Substitutions in a nanobody modelled against a RelE/ParE family toxin

The target is a type II toxin-antitoxin system RelE/ParE family toxin from Gammaproteobacteria: MCAEKTEQQEVDVYMSRRFEKYFDSLTEPEQKEVDEQIELIMDNPEIGEKKKGDLDFLRVHKFRMNNQQYLLAYSWVEQKVKIYLLSMGSHENFYDDQKRHRKADLRLIS

The starting binder is a 126-residue nanobody (VHH): DVQLVESGGGLVQAGGSLRVSCAASGRTIDDYTMGWFRQAPGKEREFVAAIGWTGKSTYYADSVKGRFTISRDSAKNTVYLQMNSLKPEDTAVYYCAAKEGGGARYARNPSSYDYWGQGTQVTVSS

The two are predicted to dock like this:
């Protein structure tokens, strides 16, 4: 199989400061696992569950790591061909935390 | 916006070392992922290294991994590329670039960078 070039629109990734701070706090094996999950999102930006209401700009990708479920919140801005990695966490307060960042995140992705 | 100026290029023998610098002005480098790219005559610009905006995350092209080190000094608003064990195939113009957002590993595509320096020539002789 030959890979022909000329698909011009590669997916761009913007990692927010709070995402990168969380990422930097992980162990190297955990970082590798998160990198693999980000690659899945780049391959299929709509893989995450689209949220409703106040958070309808978000998609959430769920995966397991260290016998825990983790949530990765991102936005897919199709007209920019750009994924905004916004937040990550492993606890039920995750969505309340995203609501607190809503205004800043909407400004960032606009 | 940020302006970037590279310096420190020159002629060096194979096996030698050289450090190139990228001085930034207008904005702090802490607001950007900073990258180094290079372009040899007749070739496309290729990724060399990137450092994320927290300063902790780095990523290197396979061809330079273990030989080159990217770093930054926020007080001097400057990014560095230390190049050791240089080879003739490292000969190129080296460009510094900046993009918004973190994620050094995801900053390999030159088209994602908004700000570029004018480059500094590195020539490695046999």

The site spans the target's strand from Asp12 to Met15, loop residue Ser16, and helical residues including Arg17, Glu20, Asp24, Asp35, Ile38 and Met42. The binder's CDR1 meets Arg17, CDR2 lies against the helix bearing Glu20, and CDR3 follows the strand and reaches Asp35. Numbering is sequential along each chain, not by an antibody scheme.

All structures and binding effects here are computed, not measured. Each variant carries one binder substitution and is compared with the parent sequence, the best design up to that point.

The CDR3 substitution p.Tyr106Trp is predicted to be harmful. Tyrosine rests against the target's Val13, Met15, Ile38 and Met42 and hydrogen-bonds to Asp35. Tryptophan keeps the nonpolar contacts but loses the hydrogen bonding, and the binder's Arg105 loses its salt bridge to target Glu39. These polar losses probably outweigh a new contact between binder Glu100 and target Tyr14.

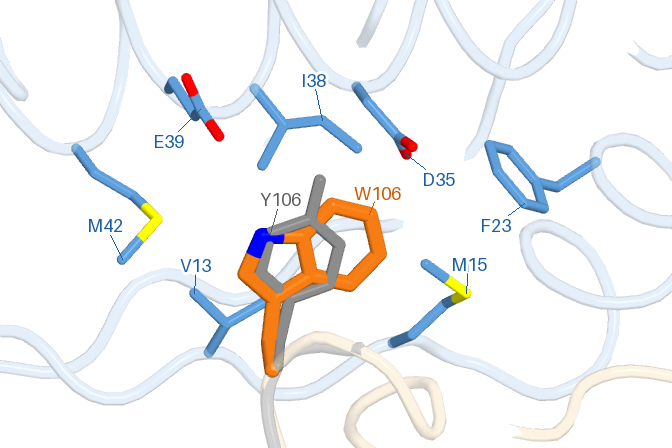
Position 106 in p.Tyr106Trp, with the old side chain gray, the new one orange, and target residues including Val13, Met15, Asp35, Ile38 and Met42 blue. Dashes in these pictures mark polar contacts in a single prediction; the text counts only contacts that most of the models share.

With p.Gly103Pro in CDR3, predicted affinity falls sharply and no reliable complex emerges. The glycine backbone hydrogen-bonds to the target's Glu20. Proline has no amide hydrogen and restricts the backbone, either of which could undo that bond.

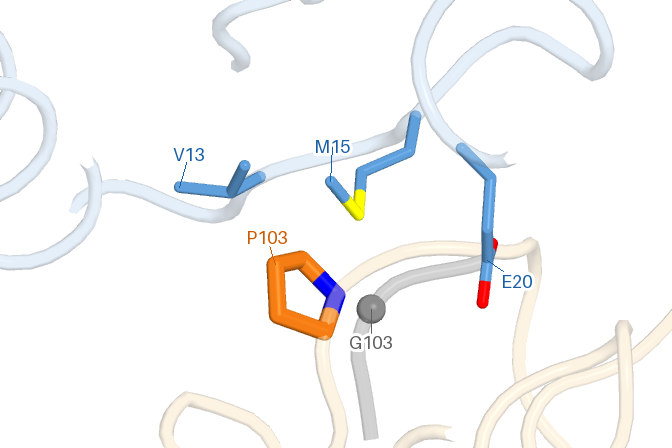
The p.Gly103Pro substitution with target Val13, Met15 and Glu20.

In CDR2, p.Thr54Ser underperforms badly in silico, leaving the binder's placement uncertain. Threonine lies against the target's Glu20 and hydrogen-bonds to it and to Asp24. Serine retains a hydroxyl, so the missing methyl group may matter for packing or for orienting that hydroxyl.

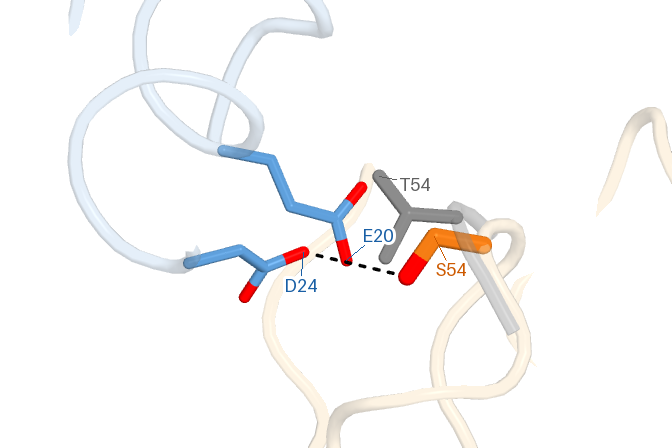
The p.Thr54Ser substitution with target Glu20 and Asp24.

The CDR3 variant p.Glu100Tyr is expected to reduce affinity greatly and yields no dependable binding mode. Glutamate only grazes the target's Tyr14, so the contacts do not explain this result.

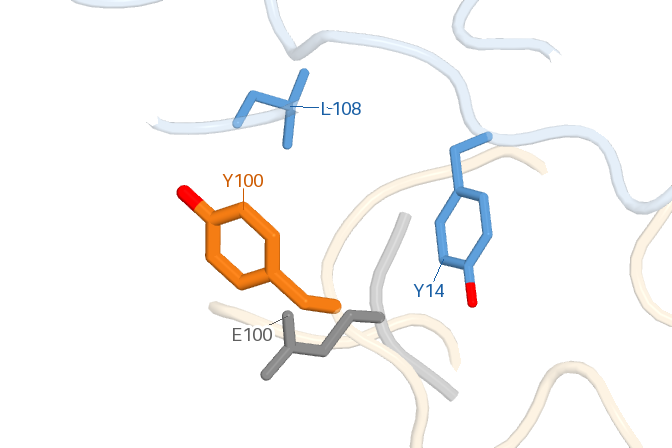
The p.Glu100Tyr substitution with target Tyr14 and Leu108.

Predicted affinity rises with p.Arg105Lys in CDR3. Arginine touches the target's Asp35 but forms a salt bridge only with Glu39. Lysine pairs with both, and binder Glu100 gains contact with target Tyr14. The more compact charged group may fit this acidic patch better. This variant becomes the parent sequence.

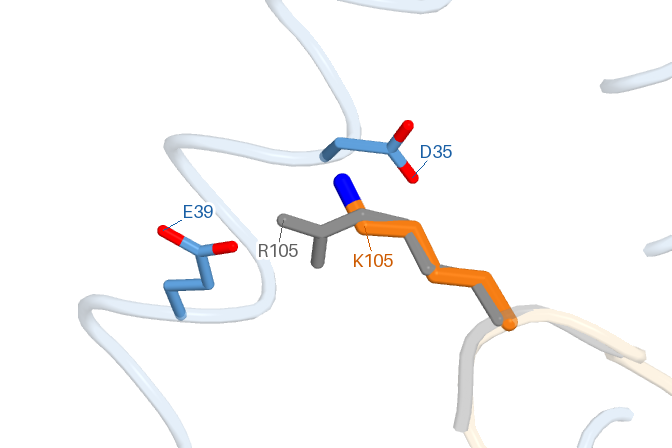
The p.Arg105Lys substitution with target Asp35 and Glu39.

Next door, p.Tyr106Arg is predicted to be very harmful, and the complex cannot be modelled with confidence. Arginine could in principle pair with the target's Asp35, but it replaces an aromatic ring with a charge beside Val13, Met15, Ile38 and Met42, a likely mismatch.

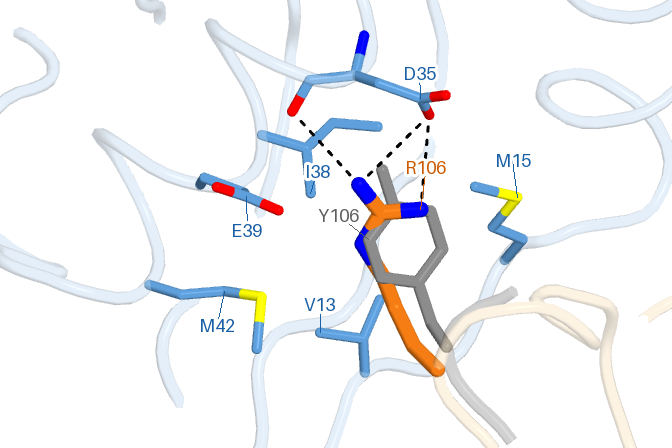
The p.Tyr106Arg substitution with target Val13, Met15, Asp35, Ile38 and Met42.

The CDR3 variant p.Gly102Pro underperforms by a wide margin in silico and finds no settled position. Glycine makes a backbone-to-backbone hydrogen bond with the target's Met15. Proline's ring may crowd this close approach or distort the loop.

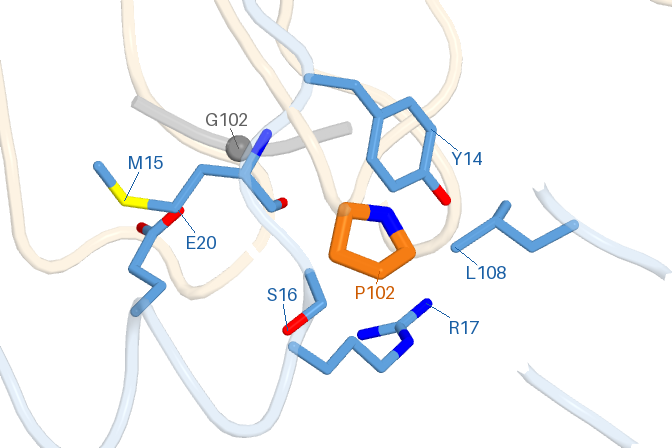
The p.Gly102Pro variant laid onto the parent's pose, with target Tyr14, Met15, Ser16, Arg17 and Glu20.

At the same position, p.Gly102Asp is expected to reduce affinity severely, again without a trustworthy complex. Aspartate keeps the amide hydrogen, so the pairing with target Met15 may depend on glycine's small size or flexibility. Repulsion from target Glu20 could also contribute.

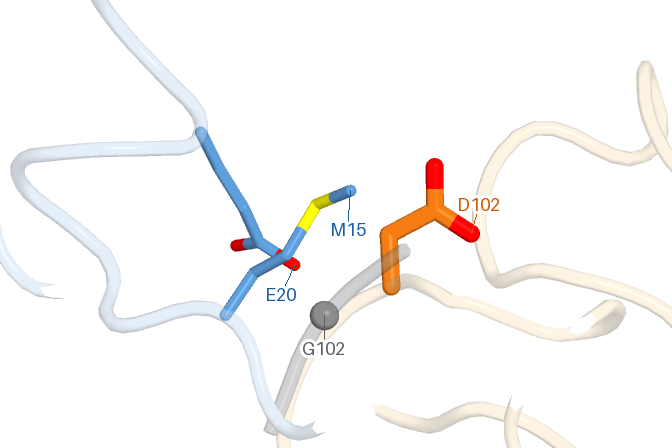
The p.Gly102Asp substitution with target Met15 and Glu20.

The CDR3 substitution p.Lys99Arg is predicted to be helpful. Lysine forms a salt bridge with the target's Asp12 and a hydrogen bond to the Val13 backbone. Arginine gives up the bridge, keeps the bond and lies against Tyr14, whose ring plausibly suits its flat guanidinium group.

The surrounding contacts also shift. Binder Asn109 switches its hydrogen bond from target Glu10 to Asp12, Trp53 gains one to the target's Met15 backbone, and the Ser112 backbone gains one to target Tyr14, while Glu100 loses contact with that tyrosine. The parent sequence now carries both Arg99 and Lys105.

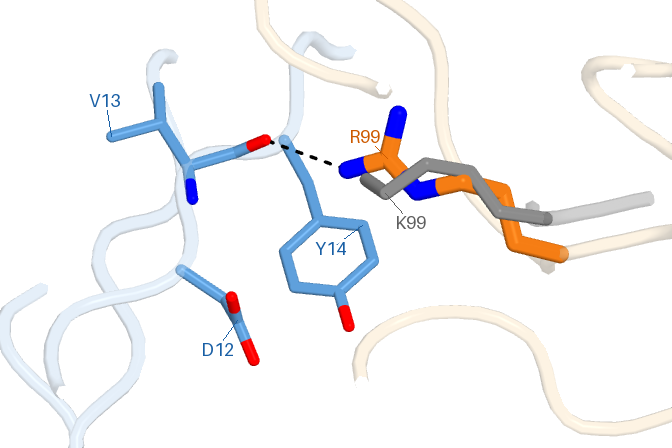
The p.Lys99Arg substitution with target Asp12, Val13 and Tyr14.

Predicted affinity falls steeply with p.Ser57Val in CDR2, and the binding mode becomes unclear. Serine has only marginal contact with the target's Glu20 and Asp24. A branched, nonpolar group may sit poorly near these acids, but the contacts offer no firm explanation.

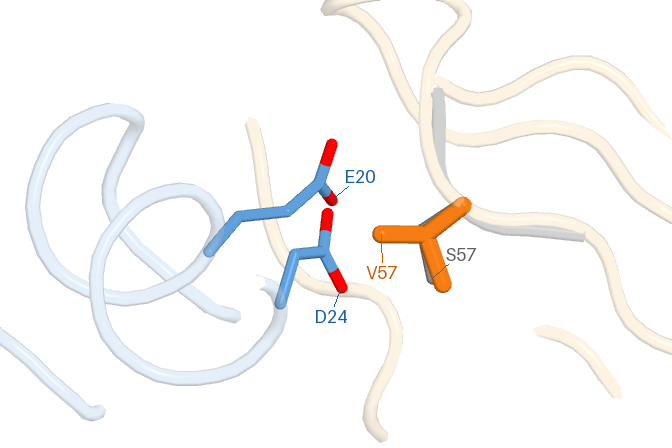
The p.Ser57Val variant laid onto the parent's pose, with target Glu20 and Asp24.

In CDR3, p.Gly101His is predicted to be strongly harmful. Glycine just brushes the target's Tyr14, Met15 and Leu108, whereas histidine presses against Tyr14 and Leu108. However, binder Trp53 loses its hydrogen bond to target Met15, and the backbones of Thr54 and Gly103 lose theirs to target Glu20. The added bulk appears to shift both loops.

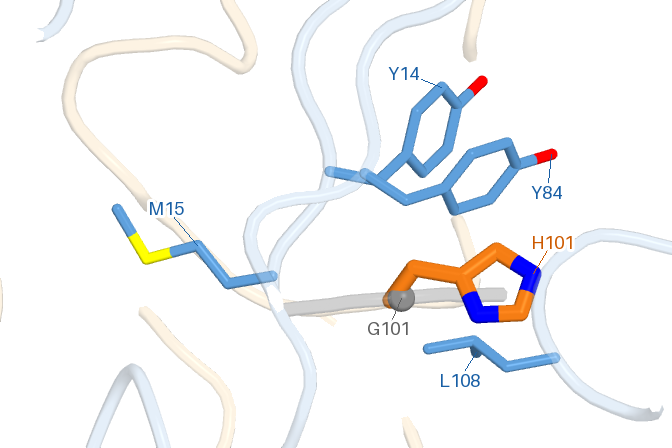
The p.Gly101His substitution with target Tyr14, Met15, Tyr84 and Leu108.

For p.Tyr106Lys, the prediction is a large drop in affinity with no credible docked structure. Tyrosine covers the target's nonpolar patch around Met15 and Ile38 while bonding to Asp35. Like arginine, lysine is flexible and charged, and probably cannot stand in for the ring.

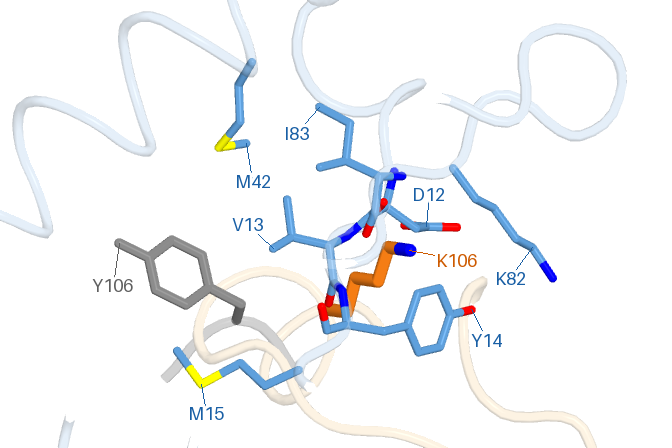
The p.Tyr106Lys variant laid onto the parent's pose, with target residues including Val13, Met15 and Met42.

The CDR3 substitution p.Asn109Leu underperforms heavily in silico, with the binder's position unresolved. Asparagine hydrogen-bonds to the target's Asp12. Leucine's side chain cannot, and may leave that carboxylate short of a partner.

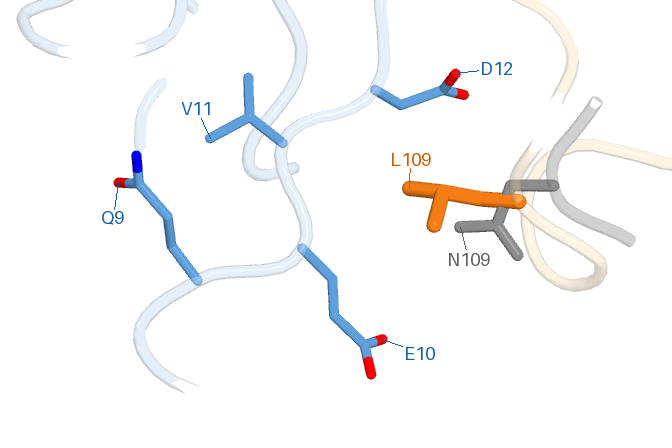
The p.Asn109Leu substitution with target Gln9, Glu10, Val11 and Asp12.

In CDR2, p.Gly52His is expected to reduce affinity markedly and gives no convincing complex. Glycine scarcely reaches the target's Glu20, but it directly precedes Trp53 and Thr54. A ring here might displace those contacting residues.

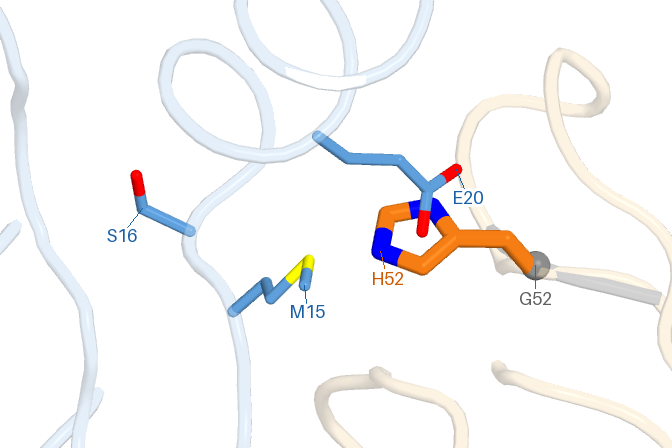
The p.Gly52His variant laid onto the parent's pose, with target Met15, Ser16 and Glu20.

Predicted affinity falls far with p.Gly102Glu, which also leaves the complex poorly defined. Glutamate's longer reach does not rescue an acid at this position. Together with proline and aspartate, it suggests that the backbone bond to target Met15 leaves little room for a side chain, although no small neutral residue is tested.

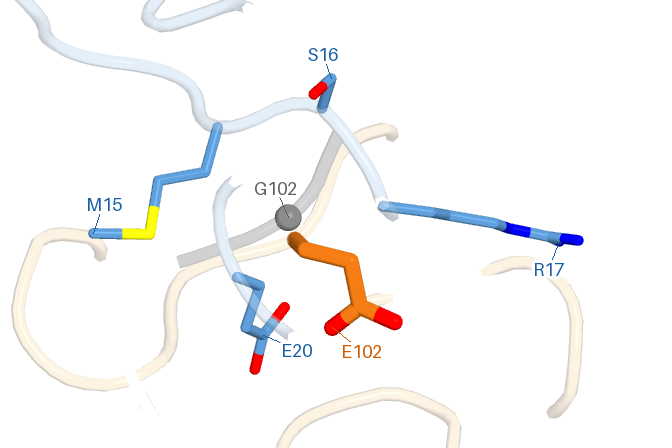
The p.Gly102Glu substitution with target Met15, Ser16, Arg17 and Glu20.

The substitution p.Gly101Tyr is predicted to be very harmful. Where glycine makes only faint contact, tyrosine lies against the target's Tyr14, Tyr84 and Leu108. Binder Trp53, Lys56 and Lys105 also gain contacts with target Glu20, Asp24 and Glu39, respectively. Yet binder Asp30 loses its backbone hydrogen bond to target Arg17, and Trp53 loses its bonds to Met15 and Glu20. As with histidine, extra packing seems not to repay lost backbone hydrogen bonds.

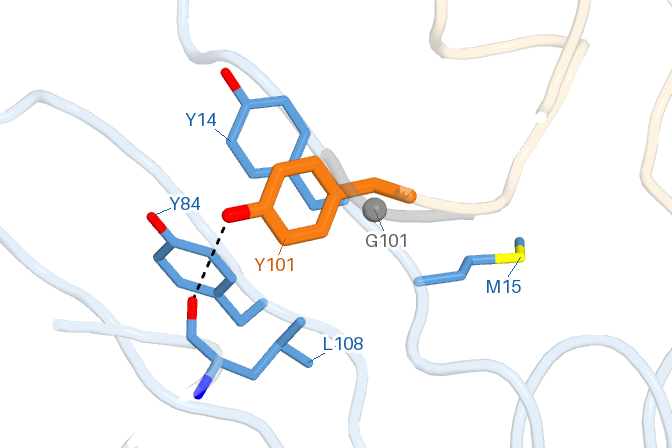
The p.Gly101Tyr substitution with target Tyr14, Met15, Tyr84 and Leu108.

With p.Ser57His, the binder underperforms severely in silico and cannot be placed reliably. Serine's slight contact with target Glu20 and Asp24 does not account for this. Histidine and valine are both larger, so limited space or a role in shaping CDR2 is a possible cause.

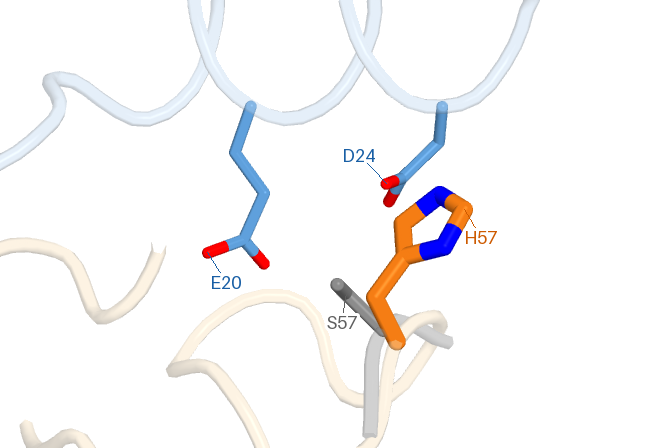
The p.Ser57His variant laid onto the parent's pose, with target Glu20 and Asp24.

The substitution p.Tyr106Phe is expected to reduce affinity. Phenylalanine still meets the target's Val13, Met15 and Ile38, but loses the Met42 contact and the hydrogen bond to Asp35. Binder Lys105 also loses its packing against Asp35, and Trp53 its bond to Met15. Because only the hydroxyl is removed, that group likely helps seat the ring.

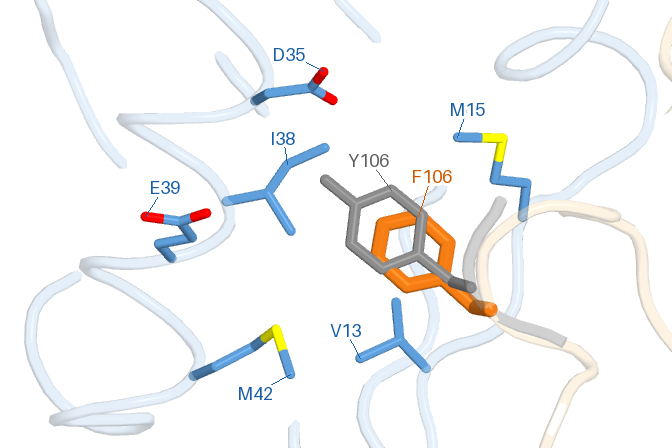
The p.Tyr106Phe substitution with target Val13, Met15, Asp35, Ile38 and Met42.

The best design overall combines p.Lys99Arg and p.Arg105Lys: DVQLVESGGGLVQAGGSLRVSCAASGRTIDDYTMGWFRQAPGKEREFVAAIGWTGKSTYYADSVKGRFTISRDSAKNTVYLQMNSLKPEDTAVYYCAAREGGGAKYARNPSSYDYWGQGTQVTVSS

It far outperforms the starting binder in silico, although its interface is predicted with only moderate confidence. In this model, Lys105 keeps its salt bridge to target Asp35 but not to Glu39.

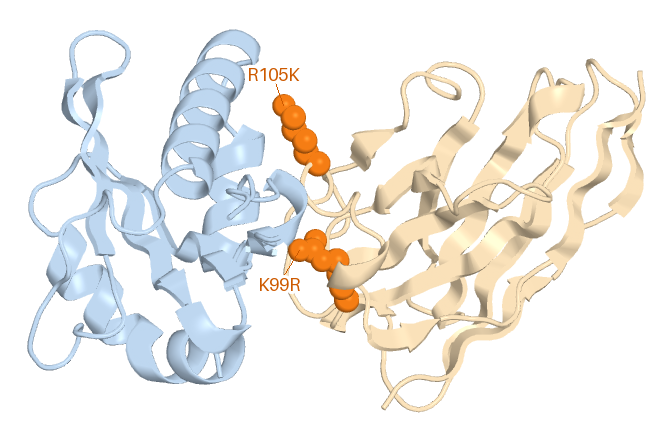
The whole final complex, with the target pale blue, the binder pale orange, and the substituted side chains Arg99 and Lys105 as orange spheres.

Against this target, the predictions favor a CDR3 that hydrogen-bonds along the exposed strand, with arginine at binder position 99 for Val13 and Tyr14, and asparagine at 109 for Asp12. They favor tyrosine at 106, with its ring on the nonpolar patch and its hydroxyl toward Asp35, and lysine at 105 beside that acid. Thr54 is preferred over serine at target Glu20. Binder Asp30, Asp31 and Trp53 engage the region around target Arg17, but are not varied.

The predictions also favor keeping glycine at binder positions 52 and 101 to 103, serine at 57 and glutamate at 100. The changes to avoid are proline or bulk in these glycine positions, a positive charge at 106, and new nonpolar contacts that cost hydrogen bonds to the target's Met15 and Glu20.